# Editing a nanobody against a PilZ domain-containing protein

The nanobody covers a surface of strands and loops on a PilZ domain-containing protein from Clostridia. The strands carry many nonpolar and aromatic side chains, while the loops are mostly polar or charged.

Target sequence: MFFNSKKTKAKKENEARLKRINNFEVRYVTTRDPNQYGESIIGKGCVINILNNQFIIQSDSNVIFTHSIESLQCSELMSQNGIILSYTDDKTGEYVEVIAYYKYHRK

Starting nanobody sequence: QLQLVESGGGLVQAGGSLRLSCTASGSANAMGWFRQGPGKEREFVAYIRIIVDATYYADSVKGRFTISRDNAKNTLYLQMNSLKSEDTAVYYCAAKNYALGSTLVWGKGTRVTVSS

A model of the two together, with the target as the first chain:
Amino acid sequence: MFFNSKKTKAKKENEARLKRINNFEVRYVTTRDPNQYGESIIGKGCVINILNNQFIIQSDSNVIFTHSIESLQCSELMSQNGIILSYTDDKTGEYVEVIAYYKYHRK
Amino acid sequence: QLQLVESGGGLVQAGGSLRLSCTASGSANAMGWFRQGPGKEREFVAYIRIIVDATYYADSVKGRFTISRDNAKNTLYLQMNSLKSEDTAVYYCAAKNYALGSTLVWGKGTRVTVSS
Repeated sequence: MFFNSKKTKAKKENEARLKRINNFEVRYVTTRDPNQYGESIIGKGCVINILNNQFIIQSDSNVIFTHSIESLQCSELMSQNGIILSYTDDKTGEYVEVIAYYKYHRK
Repeated sequence: QLQLVESGGGLVQAGGSLRLSCTASGSANAMGWFRQGPGKEREFVAYIRIIVDATYYADSVKGRFTISRDNAKNTLYLQMNSLKSEDTAVYYCAAKNYALGSTLVWGKGTRVTVSS
């Protein structure tokens, strides 16, 4: 068992960031490898839904991405037109990164 | 839903080569190979992210094993060269679909035996 008050605060701030974009419309979703140039589109015309502690990106009936909000990291793009979502898979060591580009600009 | 079927396991002499195959019955964002040797826990071998075509290898197999994919056949390959007795294991195909979260889907495994 571990206790980490700084980690708990950062986790709650990260979850709050994710919750603020609930129900956002997304123009497209991409994925990339940080060791390679370029992005690849994995979904278009999507919406963000948070349901049962899961962060879900879906296009109509097709789910594109799901991950627990408790372990999903996020960072807003410098342009503020999208959000980077990431996690490391503890079984494979894979760093999964997807970028959701909002349909509309924030603020 | 997503199902994985491995093939290509068998008996091979040390220093030899073998190619494993894994055919998927659905879409995946990433696929890979794990193995479980006698008396050991299942361990990572190699992994490929399909859309970005990025590959990852365990240190123990770098330079000897090559993971690749035929997108038209929805088939993953593991080319194993310079085989050693410690490569003896049941090899499992694994796949991830980001829509299913972090859950891996597993094949039934194919046995590789490296004799000296």

Every structure and outcome here is a model's prediction, not a measurement. Numbering runs sequentially along each chain, without an antibody scheme. Each round edits the best design so far, called the parent sequence, and is judged against it.

## Round 1: R49H

The starting binder has no reliable pose, so the contacts of its R49 are unknown. Would R49H make the binder better?

Result: Probably not; it looks worse in the model. The pose remains uncertain, leaving no contacts to explain the drop.

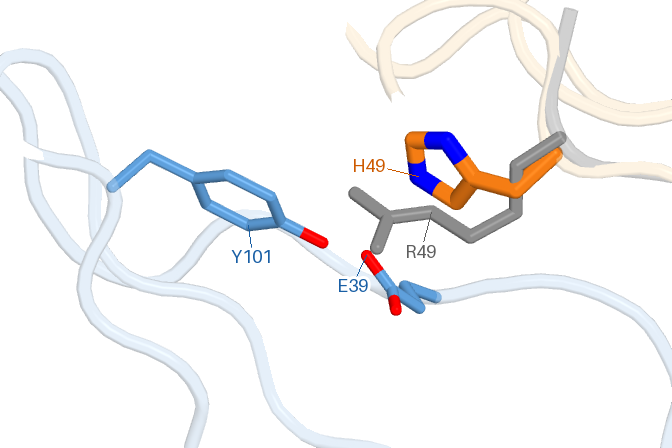
R49H near target E39 and Y101 (blue), with the old side chain gray, the new one orange, and the parent laid onto the variant's pose. Here and below, any dashes link polar atoms that lie close in one sampled model; the description keeps to bonds found in a majority of the models.

## Round 2: Y98V

Binder Y98 likewise has no dependable contacts. If we make Y98V, do we lose predicted affinity?

Result: Yes, predicted affinity falls. Valine removes a ring and a hydroxyl, but neither design is placed well enough to show why that matters.

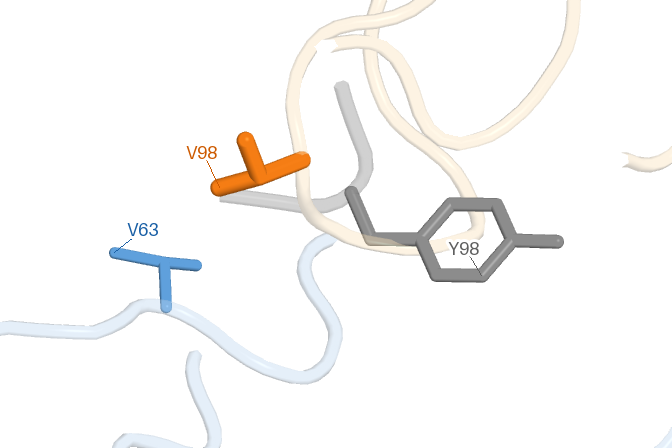
Y98V near target V63, with the parent laid onto the variant's pose.

## Round 3: R49Y

Binder R49 still has no known partners. I'm deciding whether to order R49Y: is it expected to bind better or worse than the parent sequence?

Result: Worse; predicted binding drops. The model again settles on no pose, so the cause is unclear. The starting design remains the parent sequence.

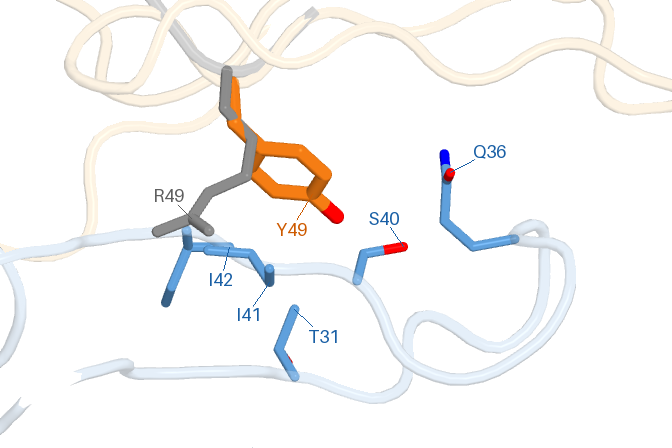
R49Y near target T31, Q36 and S40, with the parent laid onto the variant's pose.

## Round 4: R49K

Lysine keeps the charge of binder R49, whose contacts are unresolved. True or false: R49K strengthens predicted binding.

Result: True, predicted binding improves, and R49K is carried forward. A clear pose appears, in which K49 lies against target D33 and E94, forms a salt bridge with D33 and hydrogen-bonds to the target's Y95 backbone. Lysine's compact charged tip probably fits this acidic spot better than arginine's broad one or the rings of histidine and tyrosine.

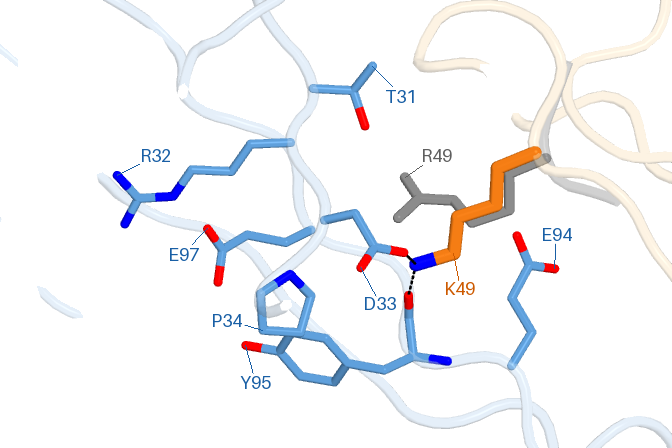
R49K among target R32, D33, E94 and Y95.

## Round 5: A99L

Binder A99 touches target V63 and makes a backbone hydrogen bond to target T66. Does A99L retain less predicted affinity than the parent sequence?

Result: Yes, the model gives it far less. The pose becomes unreliable, perhaps because leucine has no room where the chains approach so closely.

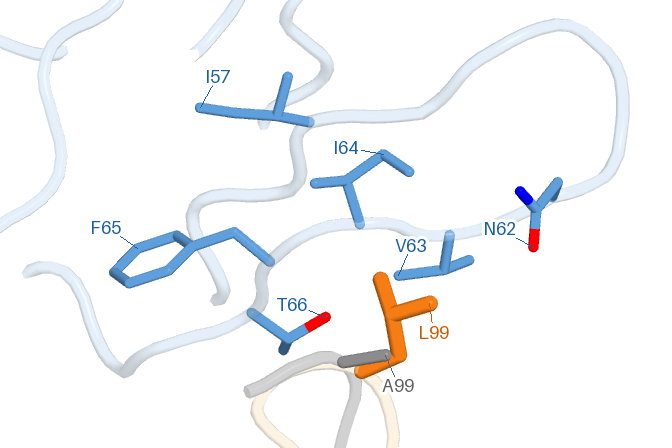
A99L near target V63, I64, F65 and T66, with the variant laid onto the parent's pose.

## Round 6: V52F

Binder V52 touches only target T31. Does V52F make this a better binder?

Result: Yes, it is predicted to, and V52F joins the parent sequence. F52 keeps target T31 and also reaches R32, D33, Q36 and S40. Elsewhere, binder F44 replaces L104 against target T92, and binder A54 leaves target D33. The broad ring likely covers a stretch of strand and loop that valine cannot span.

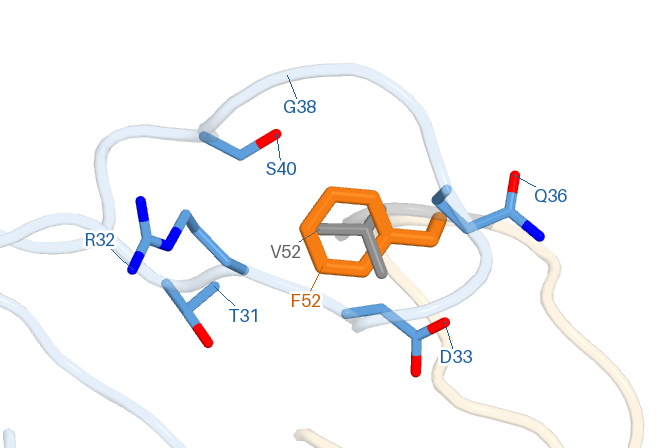
V52F beside target T31, R32, D33, Q36 and S40.

## Round 7: G101N

Binder G101 shares a backbone-to-backbone hydrogen bond with target T66. Would G101N make the binder better?

Result: Probably not; the prediction is worse. N101 keeps that bond, rests on target T66 and H67, and hydrogen-bonds to target Q54 and the S68 backbone. Binder S102 also gains contact and a hydrogen bond with target Y87. These gains do not explain the decline; the loop may need a backbone shape that favors glycine.

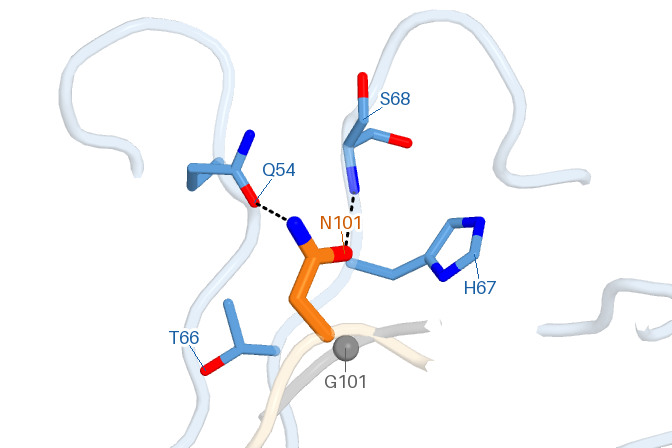
G101N beside target Q54, T66, H67 and S68.

## Round 8: A99W

Binder A99 sits against target V63, its backbone hydrogen-bonded to target T66. If we make A99W, do we lose predicted affinity?

Result: Yes, predicted affinity falls steeply. As with leucine, the binder can no longer be placed with confidence, suggesting that bulk here pushes the chains apart.

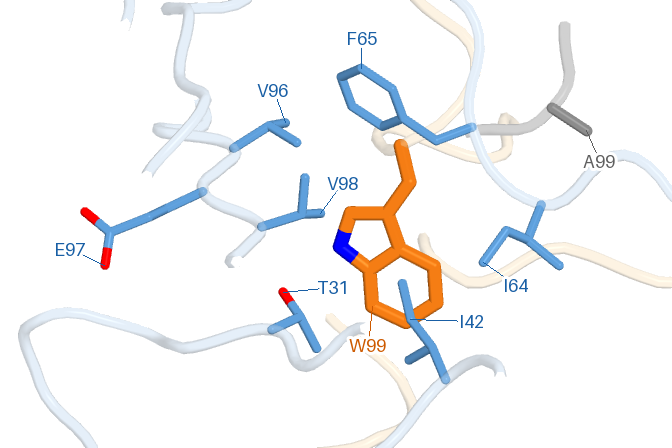
A99W near target I42, I64, F65 and V96, with the variant laid onto the parent's pose.

## Round 9: Y98F

Binder Y98 contacts target F65, V96 and V98, pairs its backbone with target T66 and hydrogen-bonds to target E94. If I order Y98F, should I expect better or worse binding than the parent sequence?

Result: Worse; modelled binding drops. F98 keeps the packing and backbone bond and adds target T31 and I42, but has no hydroxyl for E94. Binder G101 gains a backbone hydrogen bond to target Y87, while binder F52 loses target S40 and binder Y56 loses its bond to target N35. The lost interactions seem to outweigh the extra packing.

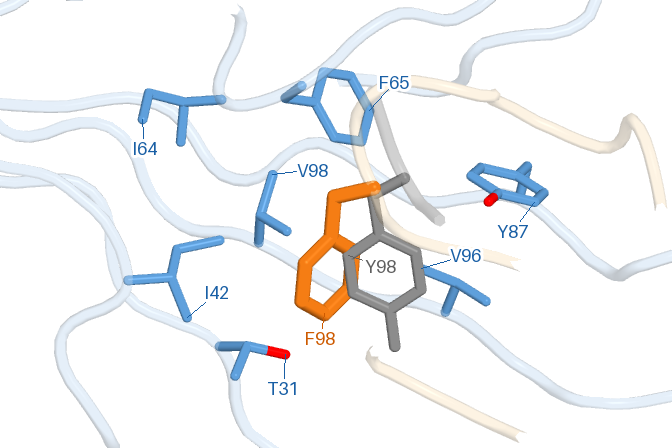
Y98F among target T31, I42, F65, V96 and V98.

## Round 10: Y47K

Binder Y47 rests on target T92 and E94. True or false: Y47K strengthens predicted binding.

Result: False; predicted binding gets weaker. K47 only grazes E94. Binder F34 and F44 lose target K91 and T92 respectively, although binder Y98 gains target I42. A positive charge near glutamate apparently cannot replace the ring's flat packing surface.

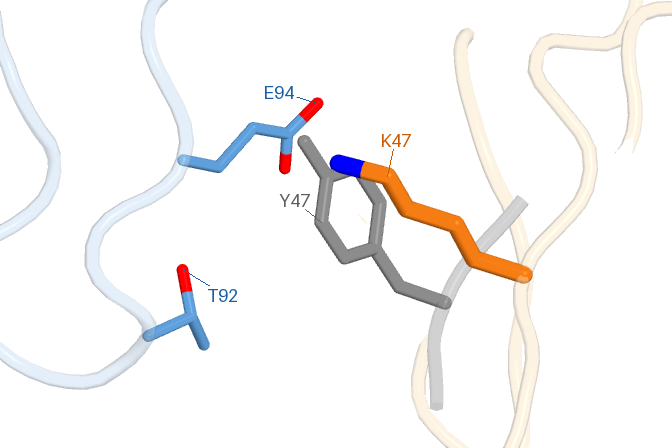
Y47K beside target T92 and E94.

## Round 11: K49L

Binder K49 contacts target D33 and E94, with a salt bridge to D33 and a hydrogen bond to the target's Y95 backbone. Does K49L retain less predicted affinity than the parent sequence?

Result: Yes, it is computed to retain far less, and no trustworthy pose remains. Leucine can make neither polar interaction. Given the arginine, histidine and tyrosine versions, this site seems to need both lysine's charge and its shape.

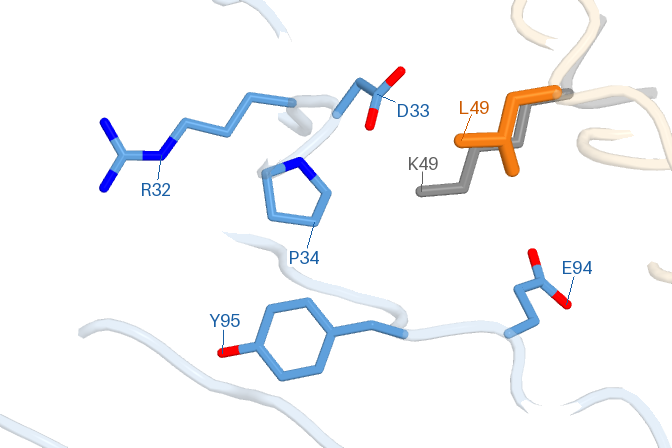
K49L among target R32, D33, E94 and Y95.

## Round 12: Y98L

Binder Y98 lies on target F65, V96 and V98 and hydrogen-bonds to target E94 and the T66 backbone. Does Y98L make this a better binder?

Result: No, a far worse one by prediction. Only the backbone bond to T66 survives. Phenylalanine keeps the packing and costs less, so both ring and hydroxyl probably contribute, which also fits the decline with valine.

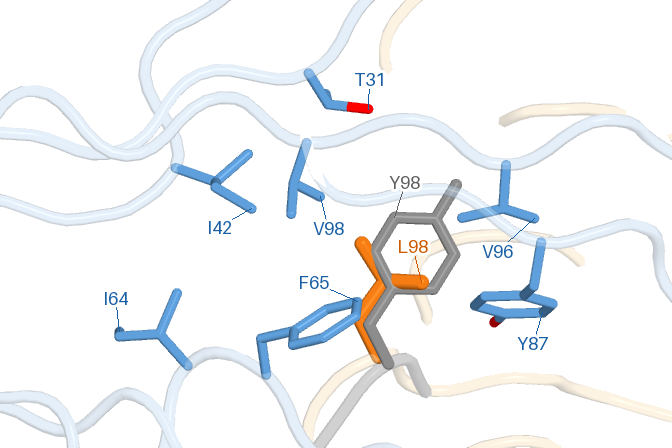
Y98L among target F65, Y87, V96 and V98.

## Round 13: F52D

Binder F52 spans target T31, R32, D33, Q36 and S40. Would F52D make the binder better?

Result: Probably not; it looks far worse in the model. D52 merely brushes target P34 and N35. Binder K49 loses its packing and salt bridge with target D33, and binder A54 leaves target Q36. Binder Y47 gains a hydrogen bond to target E94, and binder Y56 reaches target G93 and E94, without making up the loss. Aspartate lacks the nonpolar surface of valine or phenylalanine and may also repel D33.

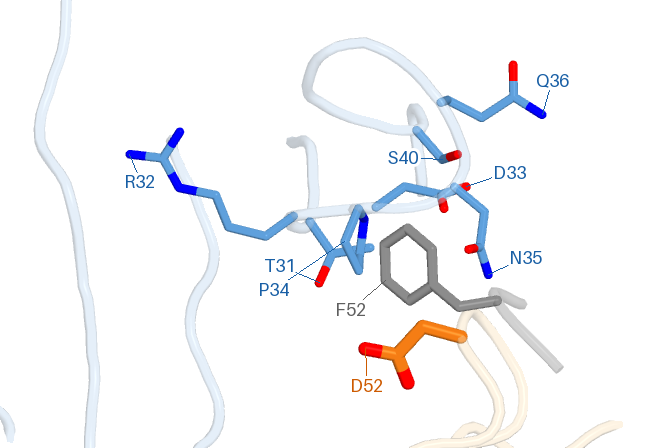
F52D near target T31, D33, P34 and N35.

## Round 14: Y47E

Binder Y47 lies against target T92 and E94. If we make Y47E, do we lose predicted affinity?

Result: Yes, predicted affinity falls sharply, and the pose becomes uncertain. Like lysine, glutamate gives up the ring, and repulsion from E94 could explain its larger penalty.

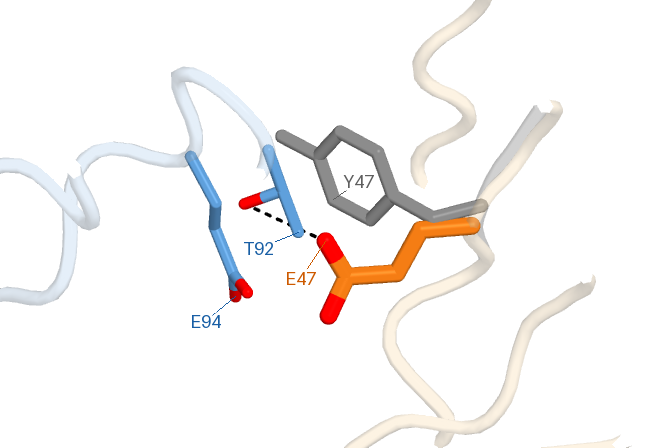
Y47E beside target T92 and E94.

## Round 15: S102P

Binder S102 hydrogen-bonds to target H67. I'm considering ordering S102P: is it predicted to bind better or worse than the parent sequence?

Result: Far better; predicted binding improves greatly, and S102P is carried forward. P102 trades the hydrogen bond for packing against target H67 and Y87, and binder K49 gains a hydrogen bond to the target's R32 backbone. Proline's ring likely suits these aromatic neighbors, and its restricted backbone may steady the loop.

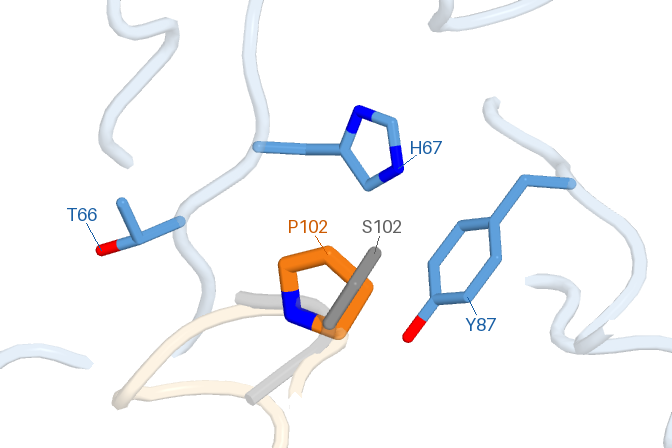
S102P beside target T66, H67 and Y87.

## Round 16: A99S

Binder A99 now touches target V63 and I64, and its backbone hydrogen-bonds to target T66 and the I64 backbone. True or false: A99S strengthens predicted binding.

Result: False; computed binding weakens, so alanine stays. S99 keeps all these contacts and binder K96 gains one with target D89, so contacts alone give no explanation. A tight, nonpolar site might penalize burying serine's hydroxyl, as well as excluding leucine and tryptophan.

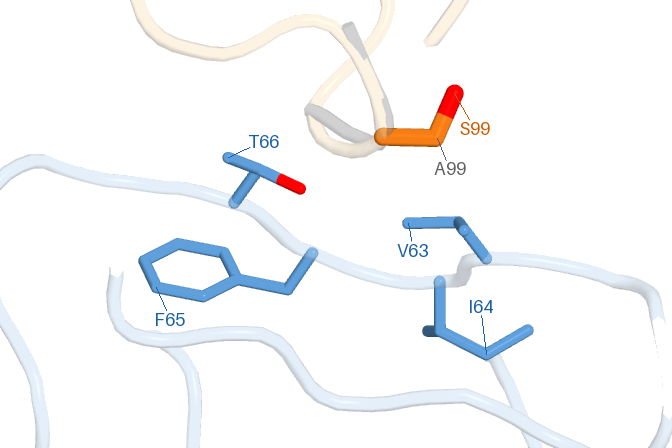
A99S beside target V63, I64, F65 and T66.

## The final design

The top-ranked variant is R49K+V52F+S102P. It is predicted to bind far better than the start, with a confidently modelled interface.

Final sequence: QLQLVESGGGLVQAGGSLRLSCTASGSANAMGWFRQGPGKEREFVAYIKIIFDATYYADSVKGRFTISRDNAKNTLYLQMNSLKSEDTAVYYCAAKNYALGPTLVWGKGTRVTVSS

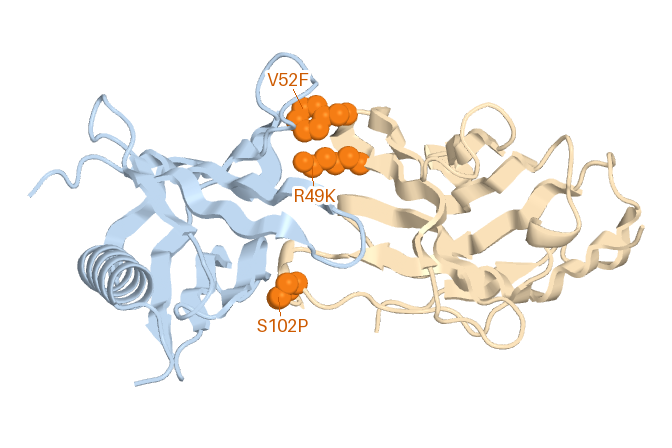
The final complex, with the target pale blue, the binder pale orange and the side chains that differ from the start as orange spheres.

## What this target wants from a binder

Along the target's loops, the predictions favor lysine at binder position 49, facing target D33, E94 and nearby backbone groups. They favor aromatic rings on either side: phenylalanine at 52 to cover the target around T31 and Q36, and tyrosine at 47 against target T92 and E94.

Along the strands, they favor tyrosine at binder position 98, its ring on target V96 and V98 and its hydroxyl reaching E94. Small, nonpolar alanine suits 99, where the backbones pair. Glycine is preferred at 101, and proline at 102 against target H67 and Y87.

Other modelled contacts are untested by edits. They include binder F34, F44, L104 and W106 around target K91 and T92, binder Y56 hydrogen-bonding to target D33 and N35, and binder K96 forming salt bridges with target D89 and E94.

In the binder, the predictions argue against bulk or a hydroxyl at 99, charge at 47, aspartate at 52, asparagine at 101, and trimming the tyrosine at 98. At 49, even arginine is no substitute for lysine.